The target is a GntR family transcriptional regulator from Actinomycetes, possibly just one domain of it.

Target sequence: MLRIERLRLASGEPMAIETTHLSARRFPGLRGVLASCPSLYTALAEVYGVRLSSADETIETSLSTPREAALLATDVGLPMLLMSRHSRDAEGAPVEWVRSVYRGSRYKFVATLRRPAVWGA

Starting nanobody, numbered sequentially along the chain: QVQLVESGGGLVQAGGSLRLSCAASGFTISNYLGHWYRQAPGKEREWVAAINPDGTKTHYADSVKGRFTISRDNAKNTVYLQMNSLKPEDTAVYYCNVGRPGSSSPADDYWGQGTQVTVSA

Here is the predicted structure of the unmutated complex.
């Protein structure tokens, strides 16, 4: 299992801690690829021929840990949005698991729900 | 019988050039992604370069960018690596890999046995 942690910035300030898990067996040498091609999805598509097709996403709340507070330049014990995403390719095979921790007071998740024409229930 | 065979390795002085070839037999690689990897003694295998099936997109590790060129000739069922301005740190066994885009199956992924490149000071 390959684990990649990134600090995401907005206007030069820390926004989120993003941790991505991928198969090292399916993506040999991905760390070296990402050093020269920082876009993960571009690297997956162009070097490995893999495109995401679907994902399951979970959103929770948490309190900032000392490590998270230091990395995000904020205080310990503040509300955070914890986002978890499991993404799959067109064959349904797992591609990535992503866990992101956002400062809760500055971000929100928005979803638009529609009645599916062909989805059924 | 299906195989990839690398050739063109050898001993060369620093600043010299070599051209590696990776010829496929028993299957057609024109719809496969092409890759070169290398492994120096006592080190992990590292990614070097990638090329898409029609040859229009290439990617390189930072350590070889500007010096190495990956190419392919689909009519000859072959992937190439032109290595210029060679350095002693380029000394490694070079492996060819091809993989089918969008497939998660190990049966759609092939490796050669490797060819030795040695760069003397």
């Amino acid at each position: 299992m390959l684990r990649i942690e990134r600090l995401r910035l907005a206007s030069g300030e820390p926004m989120a801690i993003e941790t991505t898990h991928l198969s090292a067996r399916r993506f040999p040498g991905l760390r070296g690829v990402l050093a020269s091609c920082p876009s993960l999805y571009t690297a997956l598509a162009e070097v490995y021929g893999v495109r995401l097709s679907s994902a399951d996403e979970t959103i929770e709340t948490s309190l900032s840990t000392p490590r998270e507070a230091a990395l995000l330049a904020t205080d310990v014990g503040l509300p955070m949005l914890l986002m978890s995403r499991h993404s799959r390719d067109a064959e349904g095979a797992p591609v990535e698991w992503v866990r992101s921790v956002y400062r809760g007071s500055r971000y929100k998740f928005v979803a638009t729900l529609r009645r599916p024409a062909v989805w059924g229930a | 019988q299906v195989q990839l065979v690398e050739s063109g390795g050898g001993l060369v002085q620093a600043g010299g050039s070599l051209r590696l070839s990776c010829a496929a037999s028993g299957f057609t690689i024109s719809n496969y992604l092409g890759h070169w990897y290398r492994q120096a003694p006592g080190k992990e295998r590292e990614w070097v370069a990638a090329i898409n099936p029609d040859g229009t997109k290439t990617h390189y590790a930072d350590s070889v960018k500007g010096r190495f060129t990956i190419s392919r000739d689909n009519a000859k069922n072959t992937v190439y690596l032109q290595m210029n301005s060679l350095k002693p740190e380029d000394t490694a066994v070079y492996y060819c890999n091809v993989g089918r885009p969008g497939s998660s199956s190990p049966a759609d992924d092939y490796w050669g046995q490797g060819t030795q490149v040695t760069v003397s000071a």

Every structure and outcome here is computed, and none has been checked by experiment.

Step 1 makes G99R and S103A in the binder's CDR3. Gly99 has no steady contact, and Ser103 only grazes target Arg26 and Glu91. Per the model, the pair probably enhances recognition of the target, so it becomes the incumbent. Arg99 packs on target Tyr48 and hydrogen-bonds to the Arg26 backbone, despite their like charges. The backbones of binder Gly102 and Ala103 also bond to Arg26, which plausibly outweighs losing the bond from binder Ser104 to Glu91.

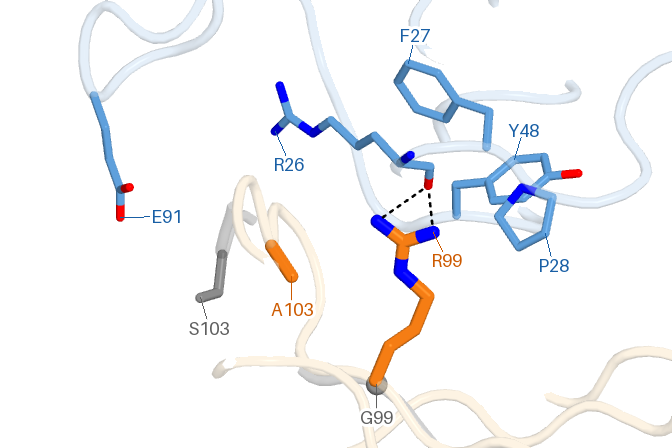
G99R and S103A near Arg26, Tyr48 and Glu91, with old side chains gray, new ones orange and target residues blue. The close-ups each come from a single predicted structure, whose polar contacts are dashed; some don't hold up in repeat predictions, and the text doesn't count them.

Step 2 tries R99F, P101I and P106V. Arg99 holds target Arg26 and Tyr48, while Pro101 skims Tyr48 and Gly49, and Pro106 skims Arg25. This binder is predicted to underperform the incumbent badly. No reliable pose emerges, so explanations are guesses: phenylalanine cannot make arginine's hydrogen bond, and removing prolines may loosen the loop.

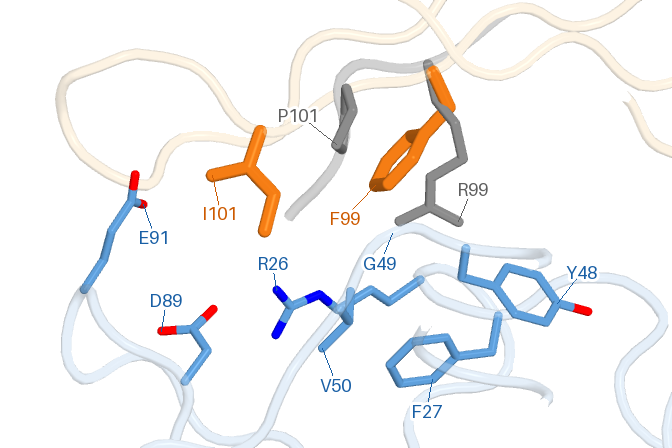
R99F and P101I, overlaid on the earlier pose, near target Arg26, Tyr48 and Gly49.

Step 3 combines L33V in CDR1 with R99L. Both original residues lean on target Tyr48, and Arg99 also bonds to Arg26. Predicted affinity is sharply reduced. The model cannot place the binder with confidence, perhaps because both side chains are now shorter.

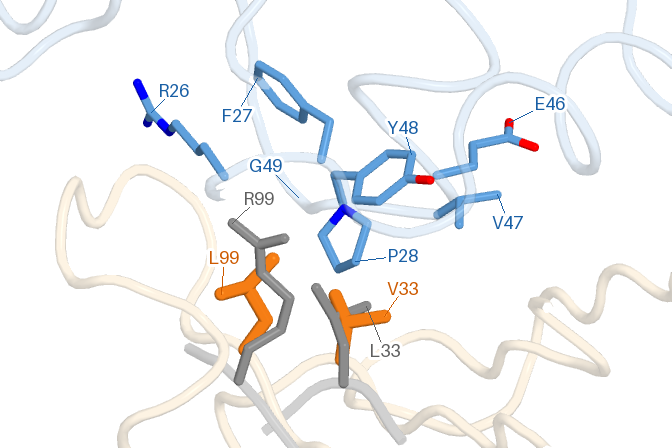
L33V and R99L near target Arg26 and Tyr48.

Step 4 brings L33F, H35F and S104L. Leu33 rests on target Tyr48, His35 packs on Val47 and bonds to its backbone, and Ser104 brushes Arg26 and the loop around Glu91. What this variant does to modelled binding is reduce it severely. There is no trustworthy pose to inspect, though losing histidine's hydrogen bond is one suspect.

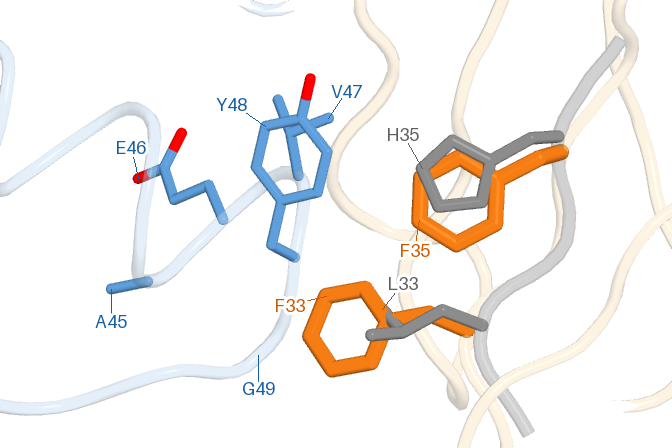
L33F and H35F near target Val47 and Tyr48.

Step 5 makes L33Y, S104L and D109E. Leu33 sits on target Tyr48, whereas Ser104 and Asp109 in CDR3 only graze Arg26 and Arg25, respectively, as well as the Glu91 loop in Ser104's case. The variant is predicted to be affinity-enhancing and takes over as incumbent. Tyr33 spreads across target Val47, Tyr48 and Gly49 and hydrogen-bonds to the Ala45 backbone. Leu104 packs on Arg26 and bonds to Arg25 through its backbone, and the longer Glu109 forms a salt bridge with Arg25. Binder Arg99 now packs on Pro28, while Gly102 gives up its bond to Gly49. Any of these mutations could contribute. Since S104L also appears in step 4, it is not enough to explain that loss by itself.

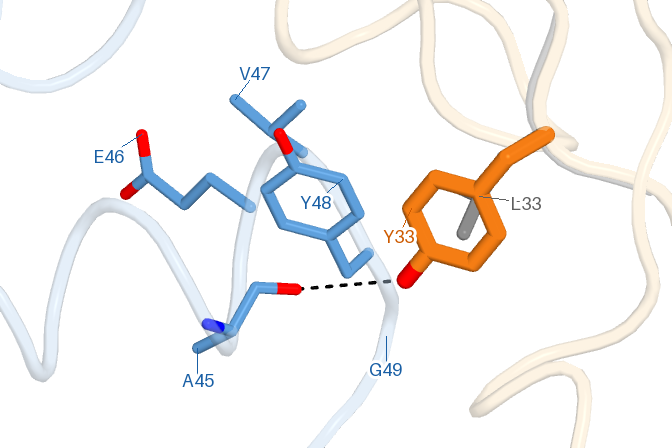
L33Y beside target Ala45, Val47, Tyr48 and Gly49.

Step 6 tries R99E, S105W and E109D. Arg99 contacts target Arg26 and Pro28, Ser105 hardly reaches Arg25, and Glu109 pairs with Arg25. Per the model, these probably impair recognition greatly, and no dependable pose is found. An acid at 99 looks attractive beside target arginines, but it cannot donate a hydrogen bond as arginine does. The bulky tryptophan and shortened acid at 109 may also matter.

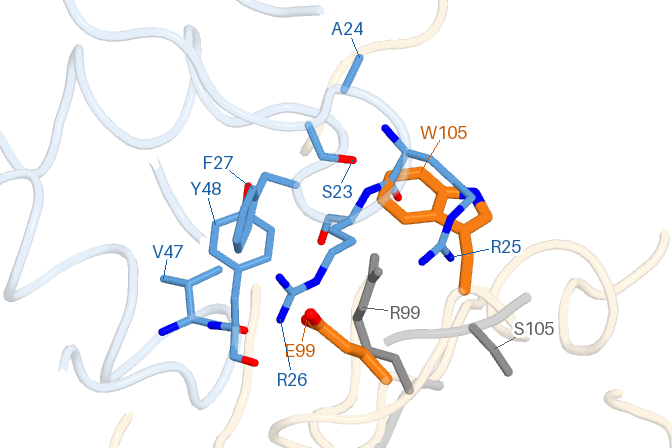
R99E and S105W, overlaid on the earlier pose, near target Arg25 and Arg26.

Step 7 makes P101A, L104F and S105T. Pro101 lies on target Gly49, Leu104 engages Arg25 and Arg26, and Ser105 skims Arg25. The resulting binder underperforms the incumbent in the prediction. Phe104 still packs on Arg26, but Ala101 makes little contact and Thr105 nothing steady. The backbone bonds from binder positions 103 and 104 to Arg25 vanish, and Gly102 switches from Tyr48 to Gly49, suggesting a shifted loop.

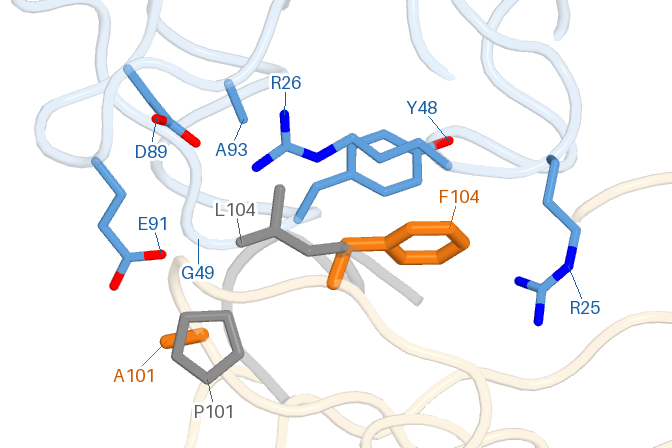
P101A and L104F near target Arg25, Arg26 and Gly49.

Step 8 pairs G102R with L104S. Gly102 bonds through its backbone to target Arg26 and Tyr48, and Leu104 holds Arg25 and Arg26. Computed affinity is reduced. Arg102 gains a salt bridge with target Glu91, but Ser104 has no lasting contact, and binder Ala103 and Pro106 let go of Arg25. The new charge pair apparently cannot repay those losses.

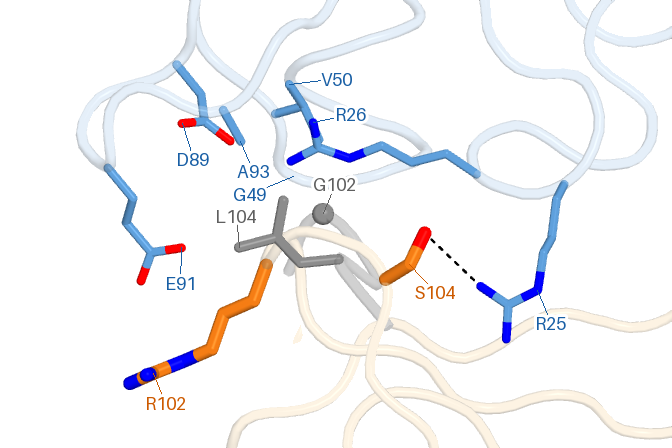
G102R and L104S near target Arg25, Arg26 and Glu91.

Step 9 tries R99V and G102Y. Both original residues bond to target Arg26, with Arg99 also on Pro28 and Gly102 on Tyr48. The predicted effect on binding is a large reduction. The pose is uncertain, but valine lacks arginine's reach and tyrosine may crowd a spot suited to glycine.

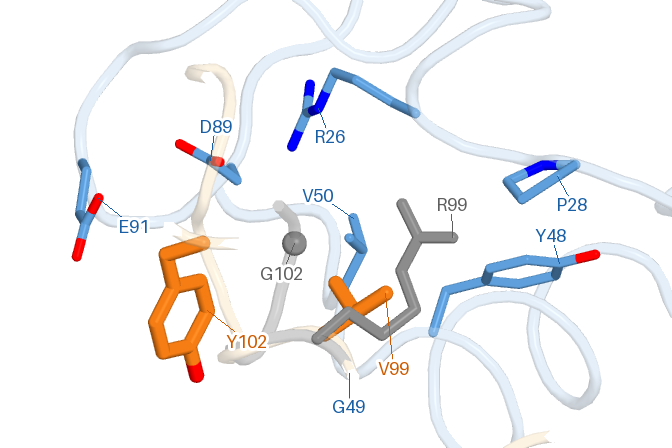
R99V and G102Y, overlaid on the earlier pose, near target Arg26, Pro28 and Tyr48.

Step 10 combines Y33I, N52F in CDR2, and P101F. Tyr33 covers target Val47 to Gly49 and bonds to Ala45, Asn52 grazes Glu46, and Pro101 rests on Gly49. The variant is modelled as strongly affinity-lowering, with no convincing pose. Isoleucine offers neither tyrosine's ring nor its hydroxyl, although the added phenylalanines could share the blame.

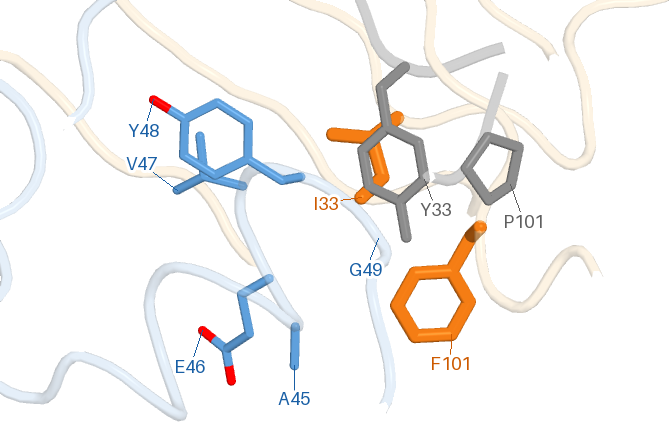
Y33I and P101F near target Ala45, Tyr48 and Gly49.

Step 11 makes G102L, A103L and P106F. Gly102 bonds to target Arg26 and Tyr48, Ala103 bonds to Arg25, and Pro106 packs on Arg25. Per the model, recognition probably suffers heavily. The binder finds no settled placement, possibly because the added bulk keeps its backbone away from the target.

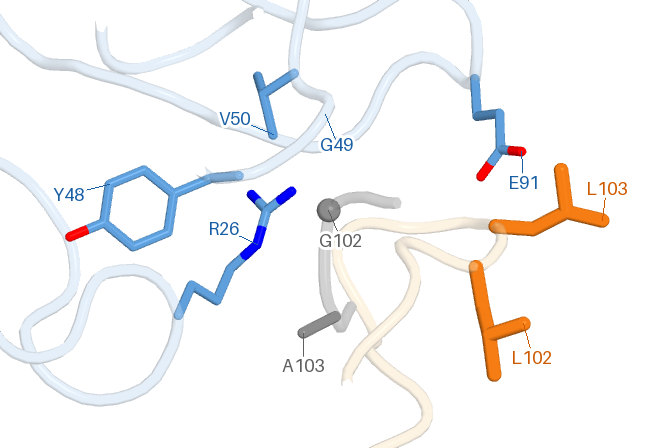
G102L and A103L, overlaid on the earlier pose, near target Arg26 and Tyr48.

Step 12 tries R99L, L104N and S105I. Arg99 meets target Arg26 and Pro28, Leu104 meets Arg25 and Arg26, and Ser105 only brushes Arg25. This binder is expected to underperform the incumbent. Leu99 packs on target Tyr48 and Asn104 on Arg26 and Ala93, while Ile105 finds no steady partner. The hydrogen bonds from positions 99 and 102 to 104 all disappear, and packing seems a poor substitute.

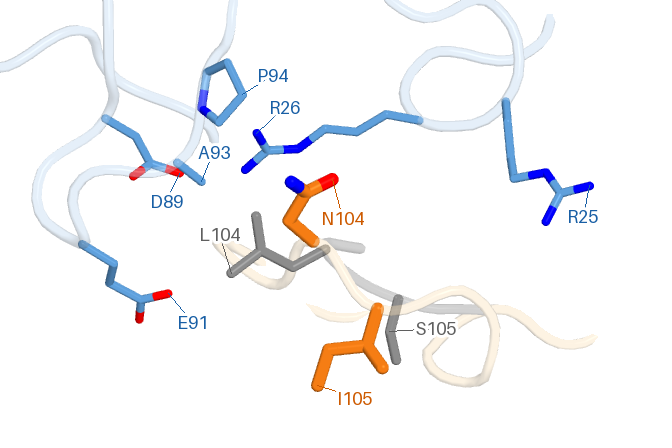
L104N and S105I near target Arg25, Arg26 and Ala93.

Step 13 brings H35R, R99K and P106R. His35 bonds to target Val47 and packs on it and Tyr48, Arg99 contacts Arg26 and Pro28, and Pro106 lies against Arg25. Predicted affinity falls steeply. Arg35 scarcely makes contact, Lys99 holds nothing steadily, and Arg106 puts positive charge beside target Arg25. Binder Tyr33 also loses Tyr48. Keeping the charge at 99 does not preserve its contacts here, and repulsion at 106 may add to the damage.

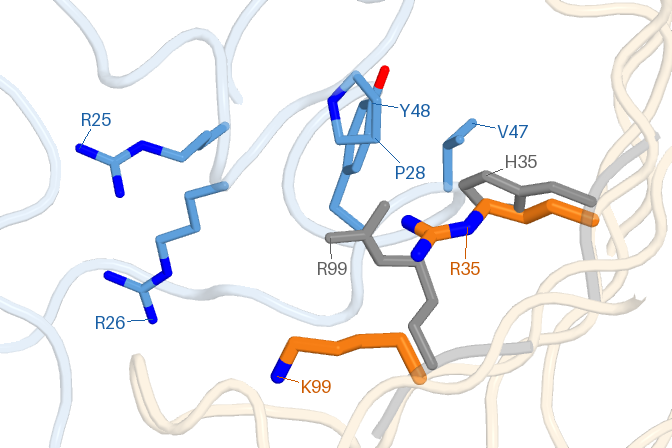
H35R and R99K near target Arg26, Pro28, Val47 and Tyr48.

Step 14 makes P101A, G102H and P106T. The prolines pack on target Gly49 and Arg25, respectively, and Gly102 bonds to Arg26 and Tyr48. What the variant does to computed binding is cut it substantially. Ala101 keeps Gly49, but His102 trades the backbone bonds for packing on Val50, Asp89 and Glu91. Thr106 barely reaches Arg25, and binder Ala103 loses its bond there. As in step 8, a side chain at 102 seems to draw the loop toward Glu91 at a cost.

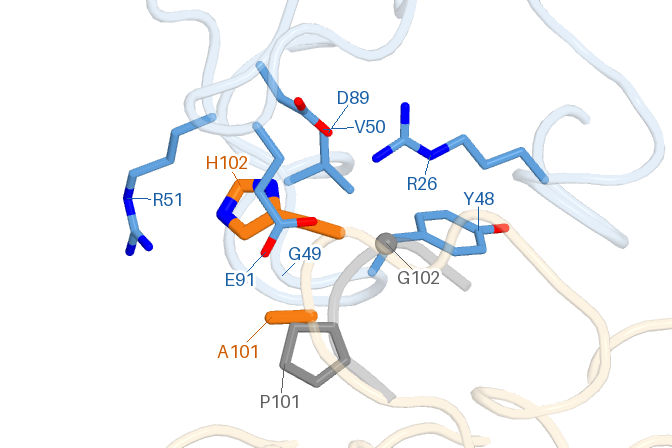
P101A and G102H near target Gly49, Val50, Asp89 and Glu91.

Step 15 pairs Y33S with S105V. Tyr33 contacts target Ala45 and Val47 to Gly49, while Ser105 just skims Arg25. The prediction marks this variant as strongly affinity-lowering and gives no reliable pose. With Ser105 so peripheral, losing the ring is the likelier cause, as serine's hydroxyl has much less reach.

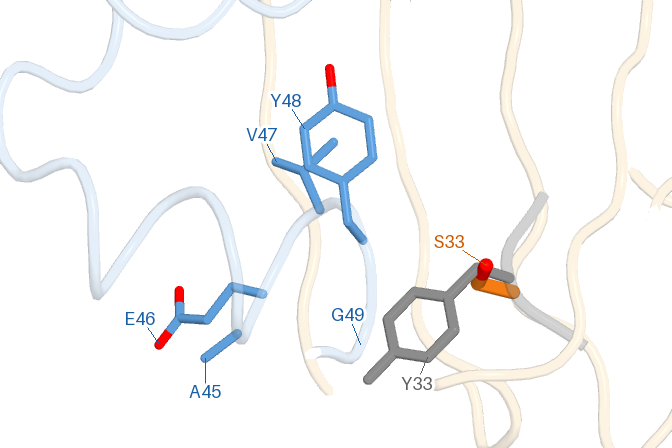
Y33S beside target Ala45, Val47, Tyr48 and Gly49.

Step 16 tries G102T and L104F. Gly102 bonds to target Arg26 and Tyr48, and Leu104 engages Arg25 and Arg26. Per the model, the pair probably impairs recognition severely. Both new residues only graze the target, and binder Ala103, Pro106 and Glu109 all lose Arg25. L104F accompanies a smaller loss in step 7, which points tentatively to the branched threonine distorting the loop.

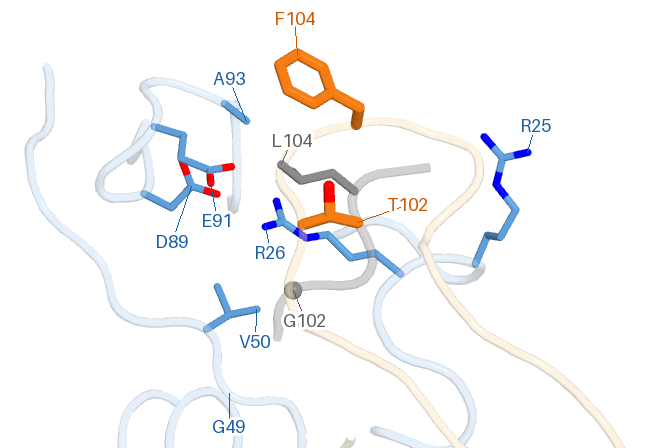
G102T and L104F near target Arg25, Arg26 and Glu91.

The best design is the one from step 5, carrying L33Y, G99R, S103A, S104L and D109E. It is predicted to bind far better than the start, with moderate confidence in the interface.

Final sequence: QVQLVESGGGLVQAGGSLRLSCAASGFTISNYYGHWYRQAPGKEREWVAAINPDGTKTHYADSVKGRFTISRDNAKNTVYLQMNSLKPEDTAVYYCNVRRPGALSPADEYWGQGTQVTVSA

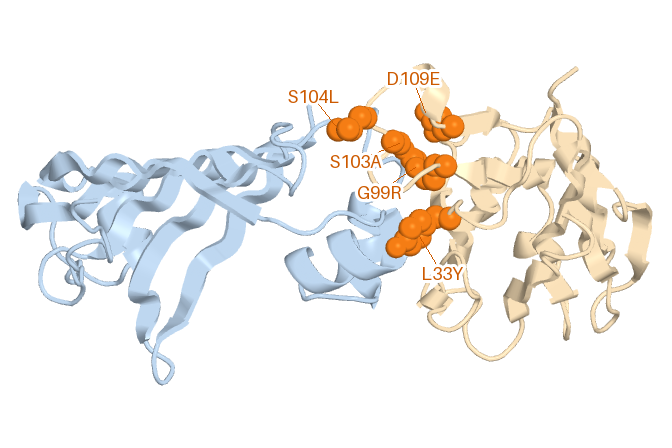
The final complex, with the target pale blue, the binder pale orange and the mutated side chains as orange spheres.

Against the target's helical stretch from Ala45 to Tyr48, the predictions favor side chains that both pack and hydrogen-bond to backbone: tyrosine at binder position 33 and histidine at 35. Binder Ala50, Lys57 and His59 complete that patch, with Lys57 pairing with Glu46. Framework residues Tyr37, Trp47, Tyr60 and Asp62 contact the target between Pro28 and Ser36. Neither group is ever mutated, so their preferences are unknown.

Around target Arg25 and Arg26, the predictions favor a CDR3 that lies close enough to bond through its backbone. That means arginine at 99 despite the nearby positive charge, glycine at 102, alanine at 103, leucine at 104, prolines at 101 and 106, and glutamate at 109 to reach Arg25. They disfavor replacing Arg99, adding a side chain at 102, shrinking Tyr33, or gaining contacts with target Glu91 at the expense of backbone bonds. Because mutations always come in groups, each single-position preference remains an inference.